Sequence variants of a minibinder against nitrate reductase

The target was nitrate reductase from Rhodobacterales, possibly a single domain of the protein.

Target sequence: MSYAAQIKGKAATLWHIQRVRRMVREMAGAGQLALITVVELDCKDPSCPGPATQITILGPDLVRRNFSIHLPVHAIRTADLSAIRT

Starting binder sequence: SRREMALIVALAKRAIRAAARGGDVRRIVEAAELVILAVREYKHDRRFKRQMKRAARRGLRILRHSPRDAEFKRLMREILRILN

In silico complex, binder last:
């Protein structure tokens, strides 16, 4: 794998991480004080087609809400985030 | 974004206040760990650096005689190291 291909792969992943974070913020409400983190993790679960995505929301009460989606970050769509809306 | 940077600083200040009031140490430390991840994303922004360093230094001053908050203080020092 070339250096250029490695750099393009990492840039694409970061772009999708930012995309998913924006989607989560829109679902949670634009005015909400919340820190949202999105990371892609290796997934050993047989149900994962590849890596999984972990989303963490930290609100003003300092309570962490974690959401694990068994999809790579590039495959996540709005429907996959329905559990976050509560 | 400027809004996210303000949110990160605000949450760090909330964690410091919670620690000062004797809040749940585990919850406070976990919040600080998330703040550190966000600090790495915005560490190049001059306003954010200044505001976050000020908050971390204030937190260390407030908690200087609090042995129960040792891990939280270590994380505040880590923030200062990242932003140095």
């Amino acid at each position: 794998m070339s250096y250029a291909a490695q750099i393009k792969g990492k840039a694409a992943t970061l772009w999708h991480i930012q995309r998913v974070r924006r989607m989560v913020r829109e679902m949670a409400g634009a005015g909400q004080l919340a820190l949202i983190t999105v990371v892609e993790l290796d997934c050993k679960d047989p149900s994962c087609p590849g890596p999984a995505t972990q989303i963490t929301i930290l609100g003003p009460d300092l309570v962490r809400r974690n959401f694990s989606i068994h999809l790579p970050v590039h495959a996540i769509r709005t429907a996959d985030l329905s559990a976050i809306r509560t | 974004s400027r809004r996210e940077m303000a949110l990160i600083v605000a949450l760090a200040k909330r964690a410091i206040r919670a620690a000062a009031r004797g809040g749940d140490v585990r919850r406070i430390v976990e919040a600080a760990e998330l703040v550190i991840l966000a600090v790495r994303e915005y560490k190049h922004d001059r306003r954010f650096k200044r505001q976050m360093k000020r908050a971390a230094r204030r937190g260390l001053r407030i908690l200087r005689h609090s042995p129960r908050d040792a891990e939280f203080k270590r994380l505040m020092r880590e923030i200062l190291r990242i932003l140095n």

All structures and binding effects described here were predicted by computation, and none was measured.

Step 1. The binder was mutated from K to R at position 43, a loop site with no persistent target contact. The prediction gave reason to expect neither stronger nor weaker binding, and the starting design remained the parent sequence, the best design so far and the basis for the next step. R43 also made no lasting contact, which probably explains why this exchange of positive residues mattered little.

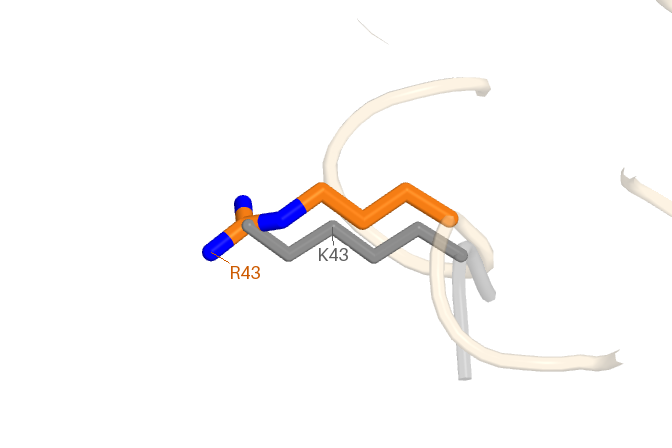
K to R at binder position 43, with the old side chain gray and the new one orange; target residues, blue in close-ups, are too distant to be drawn here. Here and below, any dashes link polar atoms that lie close in one sampled model; a bond that most other predictions lack is treated as absent in the text.

Step 2. The mutation L to E at position 7, in helix 1, replaced a leucine that rested against target L33. Predicted target engagement was comparable to that of the parent sequence, which was retained. E7 still touched target L33 and added a salt bridge to target R25, while binder I8, A10 and L11 gained contacts with target L35, L33 and A34, respectively. The cost of placing a charge beside a nonpolar residue may have offset these gains.

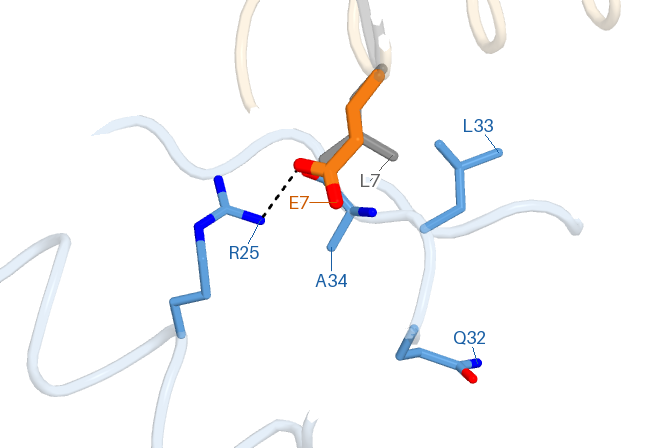
L to E at binder position 7, with target R25, Q32, L33 and A34.

Step 3. In helix 2, E to Y at position 30 replaced a glutamate that lay against target R64 and formed a salt bridge with it. The mutation was modelled as a likely setback and was not kept. The variant could not be placed reliably on the target, so no contacts were available to explain the result.

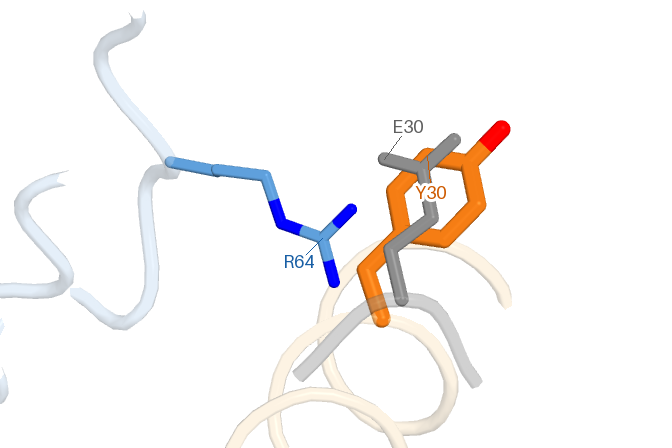
E to Y at binder position 30, with target R64.

Step 4. The mutation A to Y at position 31 altered a helix 2 residue nestled against target L58 and L62. Against the target, the variant was predicted to perform far worse than the parent sequence, and it was discarded. Its binding geometry was uncertain, but an aromatic ring plausibly could not fit where a methyl group had met these leucines.

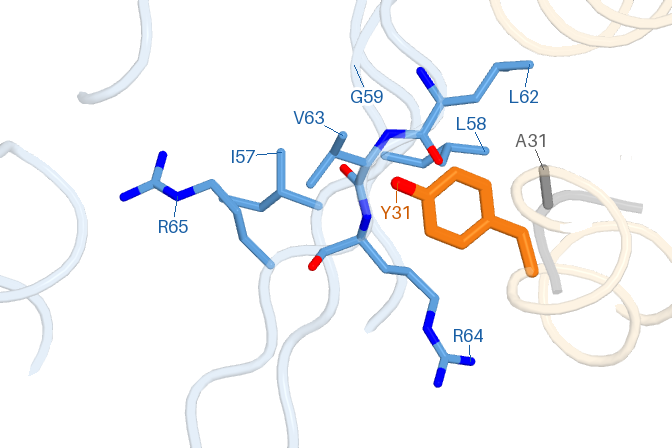
A to Y at binder position 31, overlaid on the parent pose, with target residues including L58, G59, L62 and R64.

Step 5. The mutation L to P at position 34 replaced a helix 2 leucine that contacted target T56, L58 and R64. There was reason to expect weaker binding, so leucine stayed. No dependable model of the complex emerged. Proline lacks the backbone amide hydrogen used in helical hydrogen bonds and may have distorted helix 2.

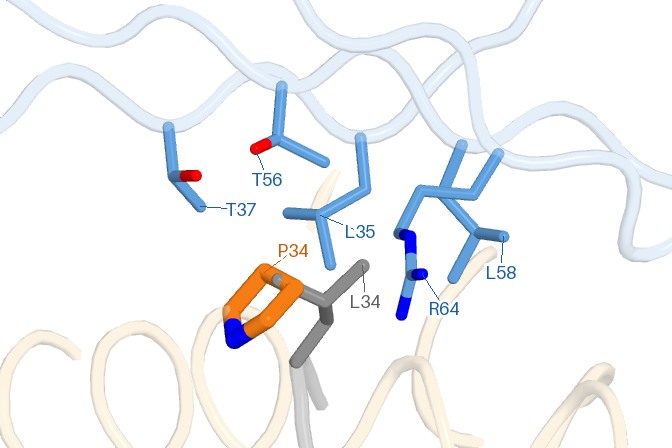
L to P at binder position 34, with target L35, T37, T56, L58 and R64.

Step 6. The mutation E to D at position 30 shortened the acidic side chain paired with target R64. Computed engagement was similar to that of the parent sequence, and the mutation was not adopted. D30 touched target R64 without the salt bridge, and binder E41 gained a hydrogen bond to target Q18. This suggested that the salt bridge at position 30 offered little net benefit.

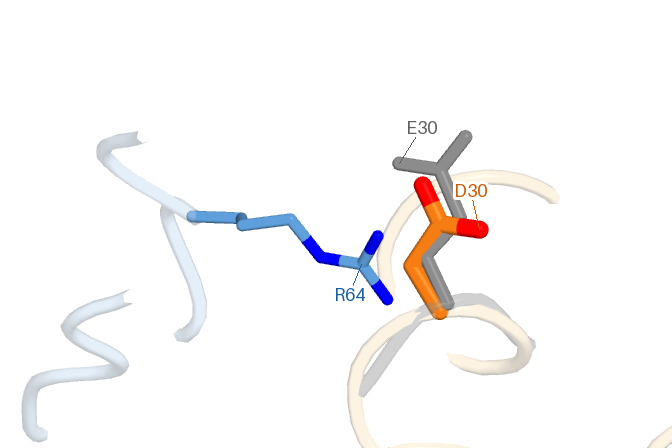
E to D at binder position 30, with target R64.

Step 7. The mutation E to G at position 30 removed the side chain that paired with target R64 altogether. It was predicted to be an improvement and entered the parent sequence. G30 only grazed target R64, so the contacts alone did not explain the gain. With tyrosine unfavorable and aspartate neutral, one reading is that room beside this arginine mattered more than a charge pair from this site.

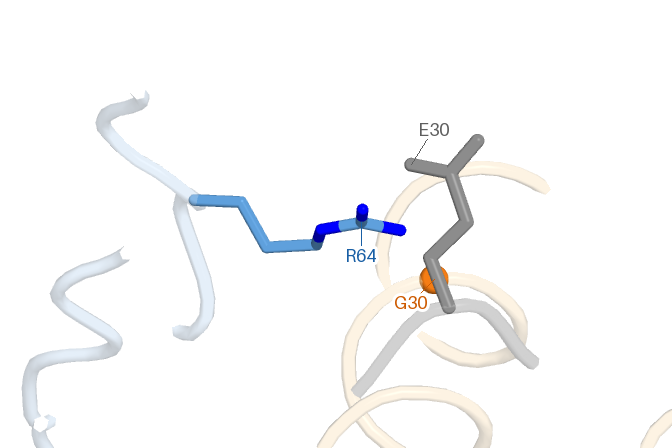
E to G at binder position 30, with target R64.

Step 8. The mutation A to M at position 31 put a long, flexible side chain where alanine met target L58 and L62. The variant performed far worse in the prediction than the parent sequence and was set aside. As with tyrosine, no well-defined binding mode was found. Methionine normally suits leucine neighbors, so size was the more probable obstacle.

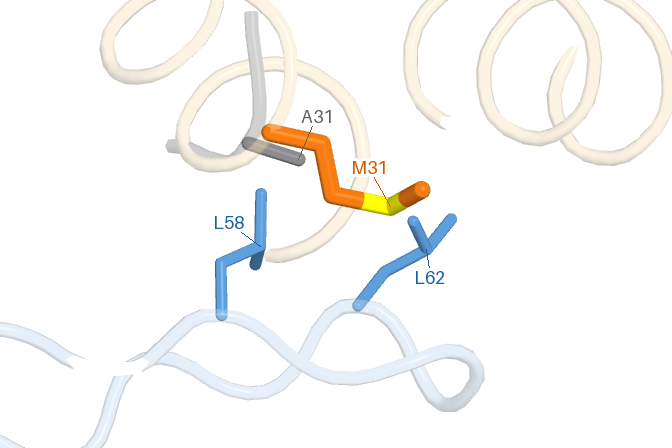
A to M at binder position 31, overlaid on the parent pose, with target L58 and L62.

Step 9. In helix 4, A to R at position 70 changed a residue that had no regular contact with the target. Binding was expected to be neither stronger nor weaker, and the parent sequence stood. R70 likewise found no stable partner on the target, so the added charge presumably lay outside the interface.

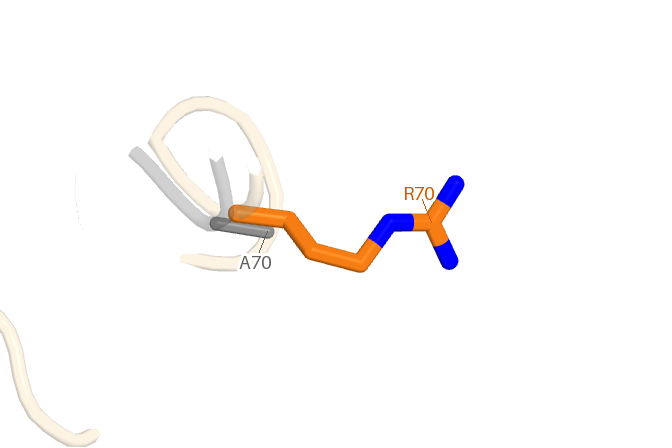
A to R at binder position 70, with no target residue near enough to be drawn.

Step 10. The mutation I to F at position 8 replaced a helix 1 residue in marginal contact with target L35. Predicted engagement fell far below that of the parent sequence, and the mutation was dropped. The complex could not be modelled with confidence. The site may have had too little space for a rigid ring, despite the light contact made by isoleucine.

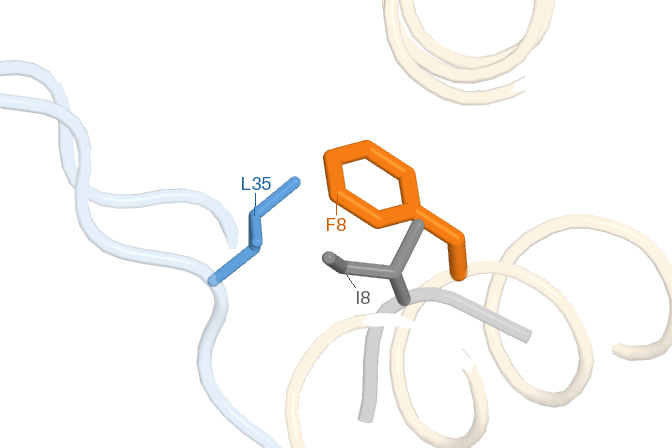
I to F at binder position 8, with target L35.

Step 11. The mutation E to Y at position 4, in helix 1, replaced a glutamate that formed a salt bridge with target R25. The prediction indicated a likely neutral change, and glutamate was retained. Y4 lay against target R21 and L35 and hydrogen-bonded to the backbone of target I36. Binder L11 also reached target A34, and binder Y42 hydrogen-bonded to target R21. These contacts may have roughly compensated for the lost salt bridge.

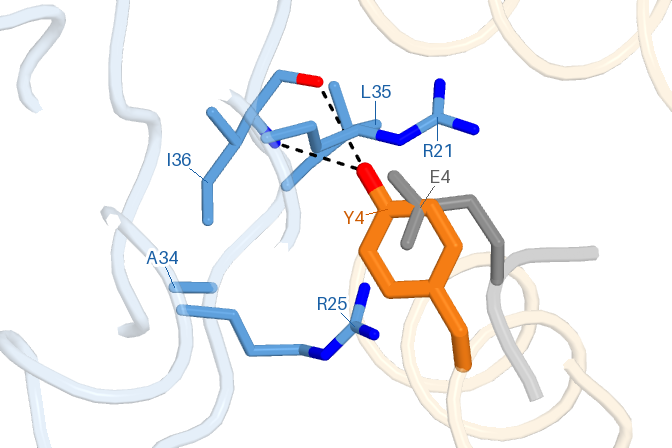
E to Y at binder position 4, with target R21, R25, A34, L35 and I36.

Step 12. The mutation A to R at position 10 lengthened a helix 1 residue that only brushed target L33. Against the target, the variant was computed to perform on par with the parent sequence and was not carried forward. R10 made the same faint contact, suggesting a peripheral site where a long side chain could extend into solvent.

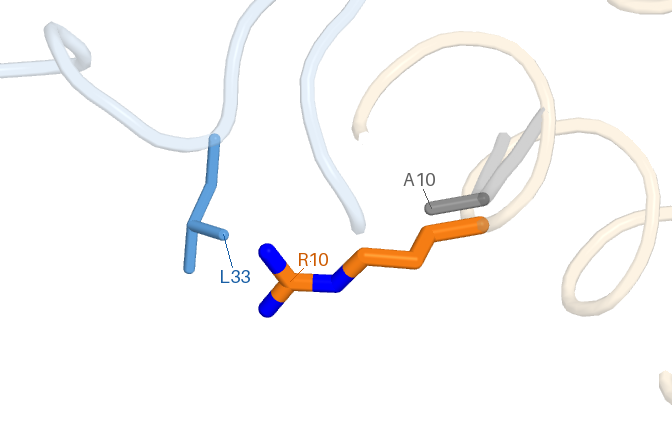
A to R at binder position 10, with target L33.

Step 13. The mutation I to A at position 8 trimmed the side chain that lightly touched target L35. There was reason to expect stronger binding, and this variant became the parent sequence. Although smaller, A8 packed against target L35. Binder E4 gained contact with target R21, and binder R3 hydrogen-bonded to target Q32 while nearing the like-charged target R25. Together with the phenylalanine result, this suggested that less bulk let helix 1 settle closer to the target.

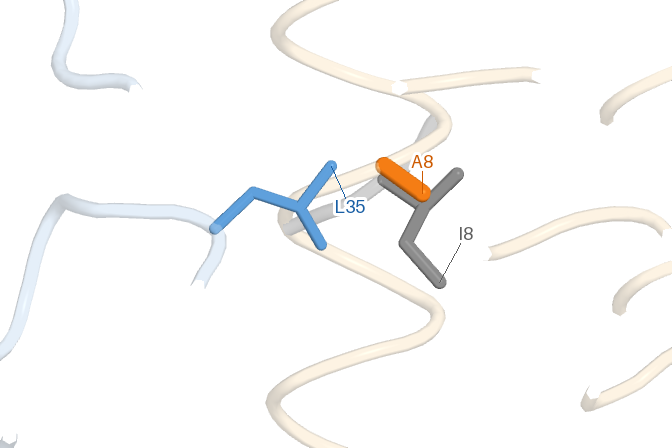
I to A at binder position 8, with target L35.

Step 14. In helix 2, E to Y at position 41 replaced the salt-bridge partner of target R21. Modelled engagement was reduced relative to the parent sequence, so glutamate stayed. Y41 instead rested against target Q18 and hydrogen-bonded to it, while binder E4 formed a salt bridge with target R21. This rearrangement apparently did not make up for the original charge pair.

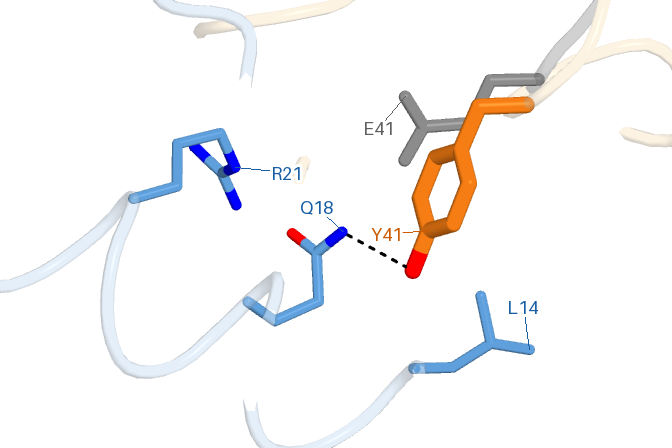
E to Y at binder position 41, with target L14, Q18 and R21.

Step 15. The mutation V to I at position 35 slightly enlarged a helix 2 residue that scarcely reached target L35. It was predicted to make little difference and was not kept. Binder I35 contacted target L58 and binder E4 hydrogen-bonded to the backbone of target I36, but binder L34 lost its contact with target T37. The gains and the loss may have cancelled.

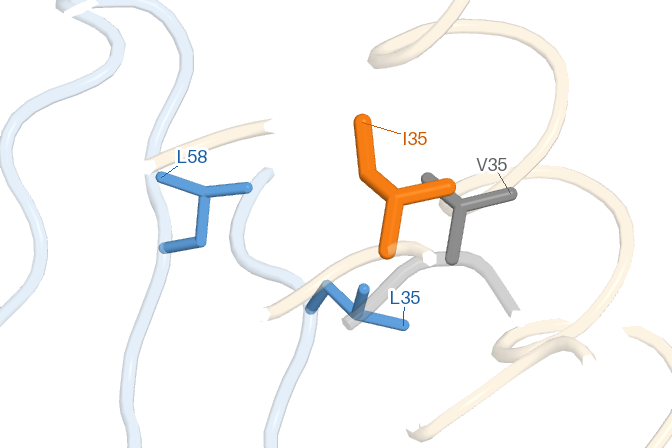
V to I at binder position 35, with target L35 and L58.

Step 16. The mutation L to R at position 34 replaced a leucine that, in this parent sequence, contacted target T37, T56 and R64. The variant was predicted to perform far worse against the target and was rejected. R34 lay against target T56 and R64, bringing positive charges together, and binder R3 lost its hydrogen bond to target Q32. Charge repulsion, perhaps compounded by side-chain length, was the likely cause.

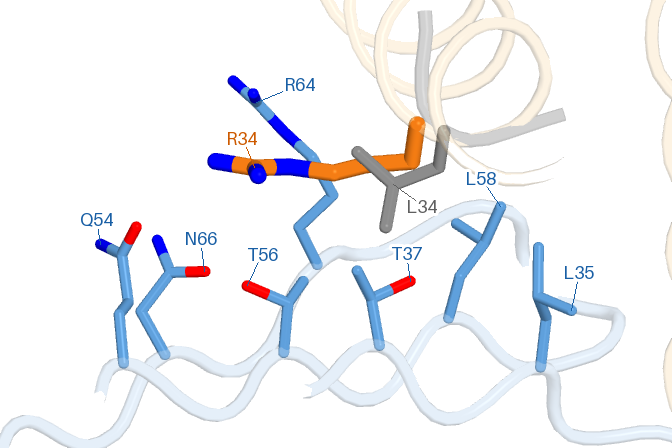
L to R at binder position 34, with target residues including T37, T56, L58 and R64.

Step 17. The mutation L to Y at position 34 placed an aromatic ring where leucine met target T37, T56 and R64. Weaker binding was expected, and the parent sequence was unchanged. Y34 contacted target L35, T37, T56, L58 and R64, with hydrogen bonds to the T37 side chain and the backbones of T37 and T56. However, binder A38 lost contact with target L35, and binder E41 lost its salt bridge to target R21. The ring may have gained its local contacts by propping the rest of helix 2 away.

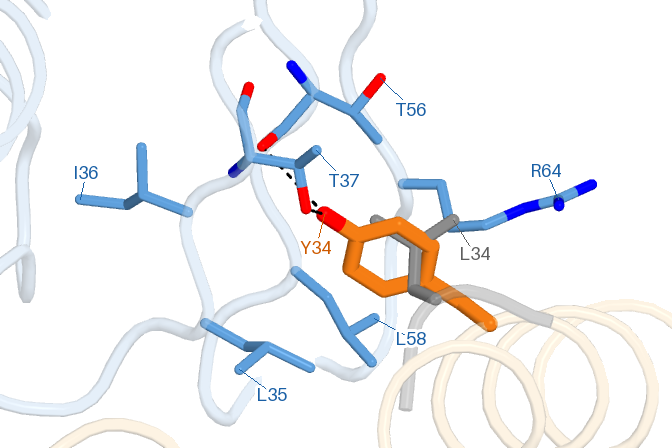
L to Y at binder position 34, with target L35, I36, T37, T56, L58 and R64.

Step 18. The mutation L to A at position 34 left a methyl group where leucine had touched target T37, T56 and R64. Predicted engagement was greatly improved relative to the parent sequence, and the mutation was kept. A34 sat against target L58 and R64, binder E4 and L7 gained contact with target L35, and binder R14 reached target L62. Alanine is small and, unlike proline, favors helices, so it probably let both helices seat more closely while preserving their shape.

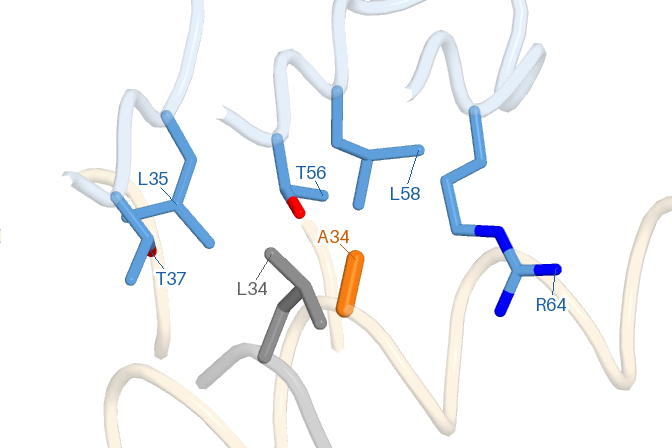
L to A at binder position 34, with target L35, T37, T56, L58 and R64.

The best design overall combined I to A at position 8, E to G at position 30 and L to A at position 34. Its predicted binding was far better than that of the starting design, and its interface was modelled with confidence.

Final binder sequence: SRREMALAVALAKRAIRAAARGGDVRRIVGAAEAVILAVREYKHDRRFKRQMKRAARRGLRILRHSPRDAEFKRLMREILRILN

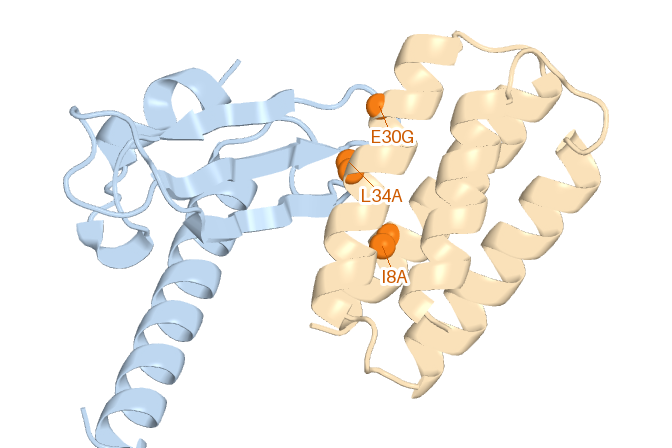
The final complex, with the target pale blue, the binder pale orange and the side chains that differ from the start as orange spheres.

The predictions favored a binder whose helices 1 and 2 lay close against the nonpolar surface formed by target strand residues L35 and L58 and loop residues L33 and L62. Binder L7, A8, L11, A15, A31, A34 and A38 covered this patch, with L37 against target T37 and T56, and R14 and R27 along the target loop from P60 to V63. Acidic binder residues met the surrounding target arginines: E4 paired with R25, E33 with R64 and E41 with R21. Glutamate was preferred to tyrosine at position 41, whereas positions 4, 7, 10, 35, 43 and 70 tolerated the mutations tried.

The clearest predicted preference was for small residues, namely alanine at binder positions 8, 31 and 34 and glycine at position 30. The predictions disfavored bulky side chains at these sites, even a tyrosine at position 34 that made extensive contacts of its own. At that position they also disfavored proline within the helix and arginine directed at target R64.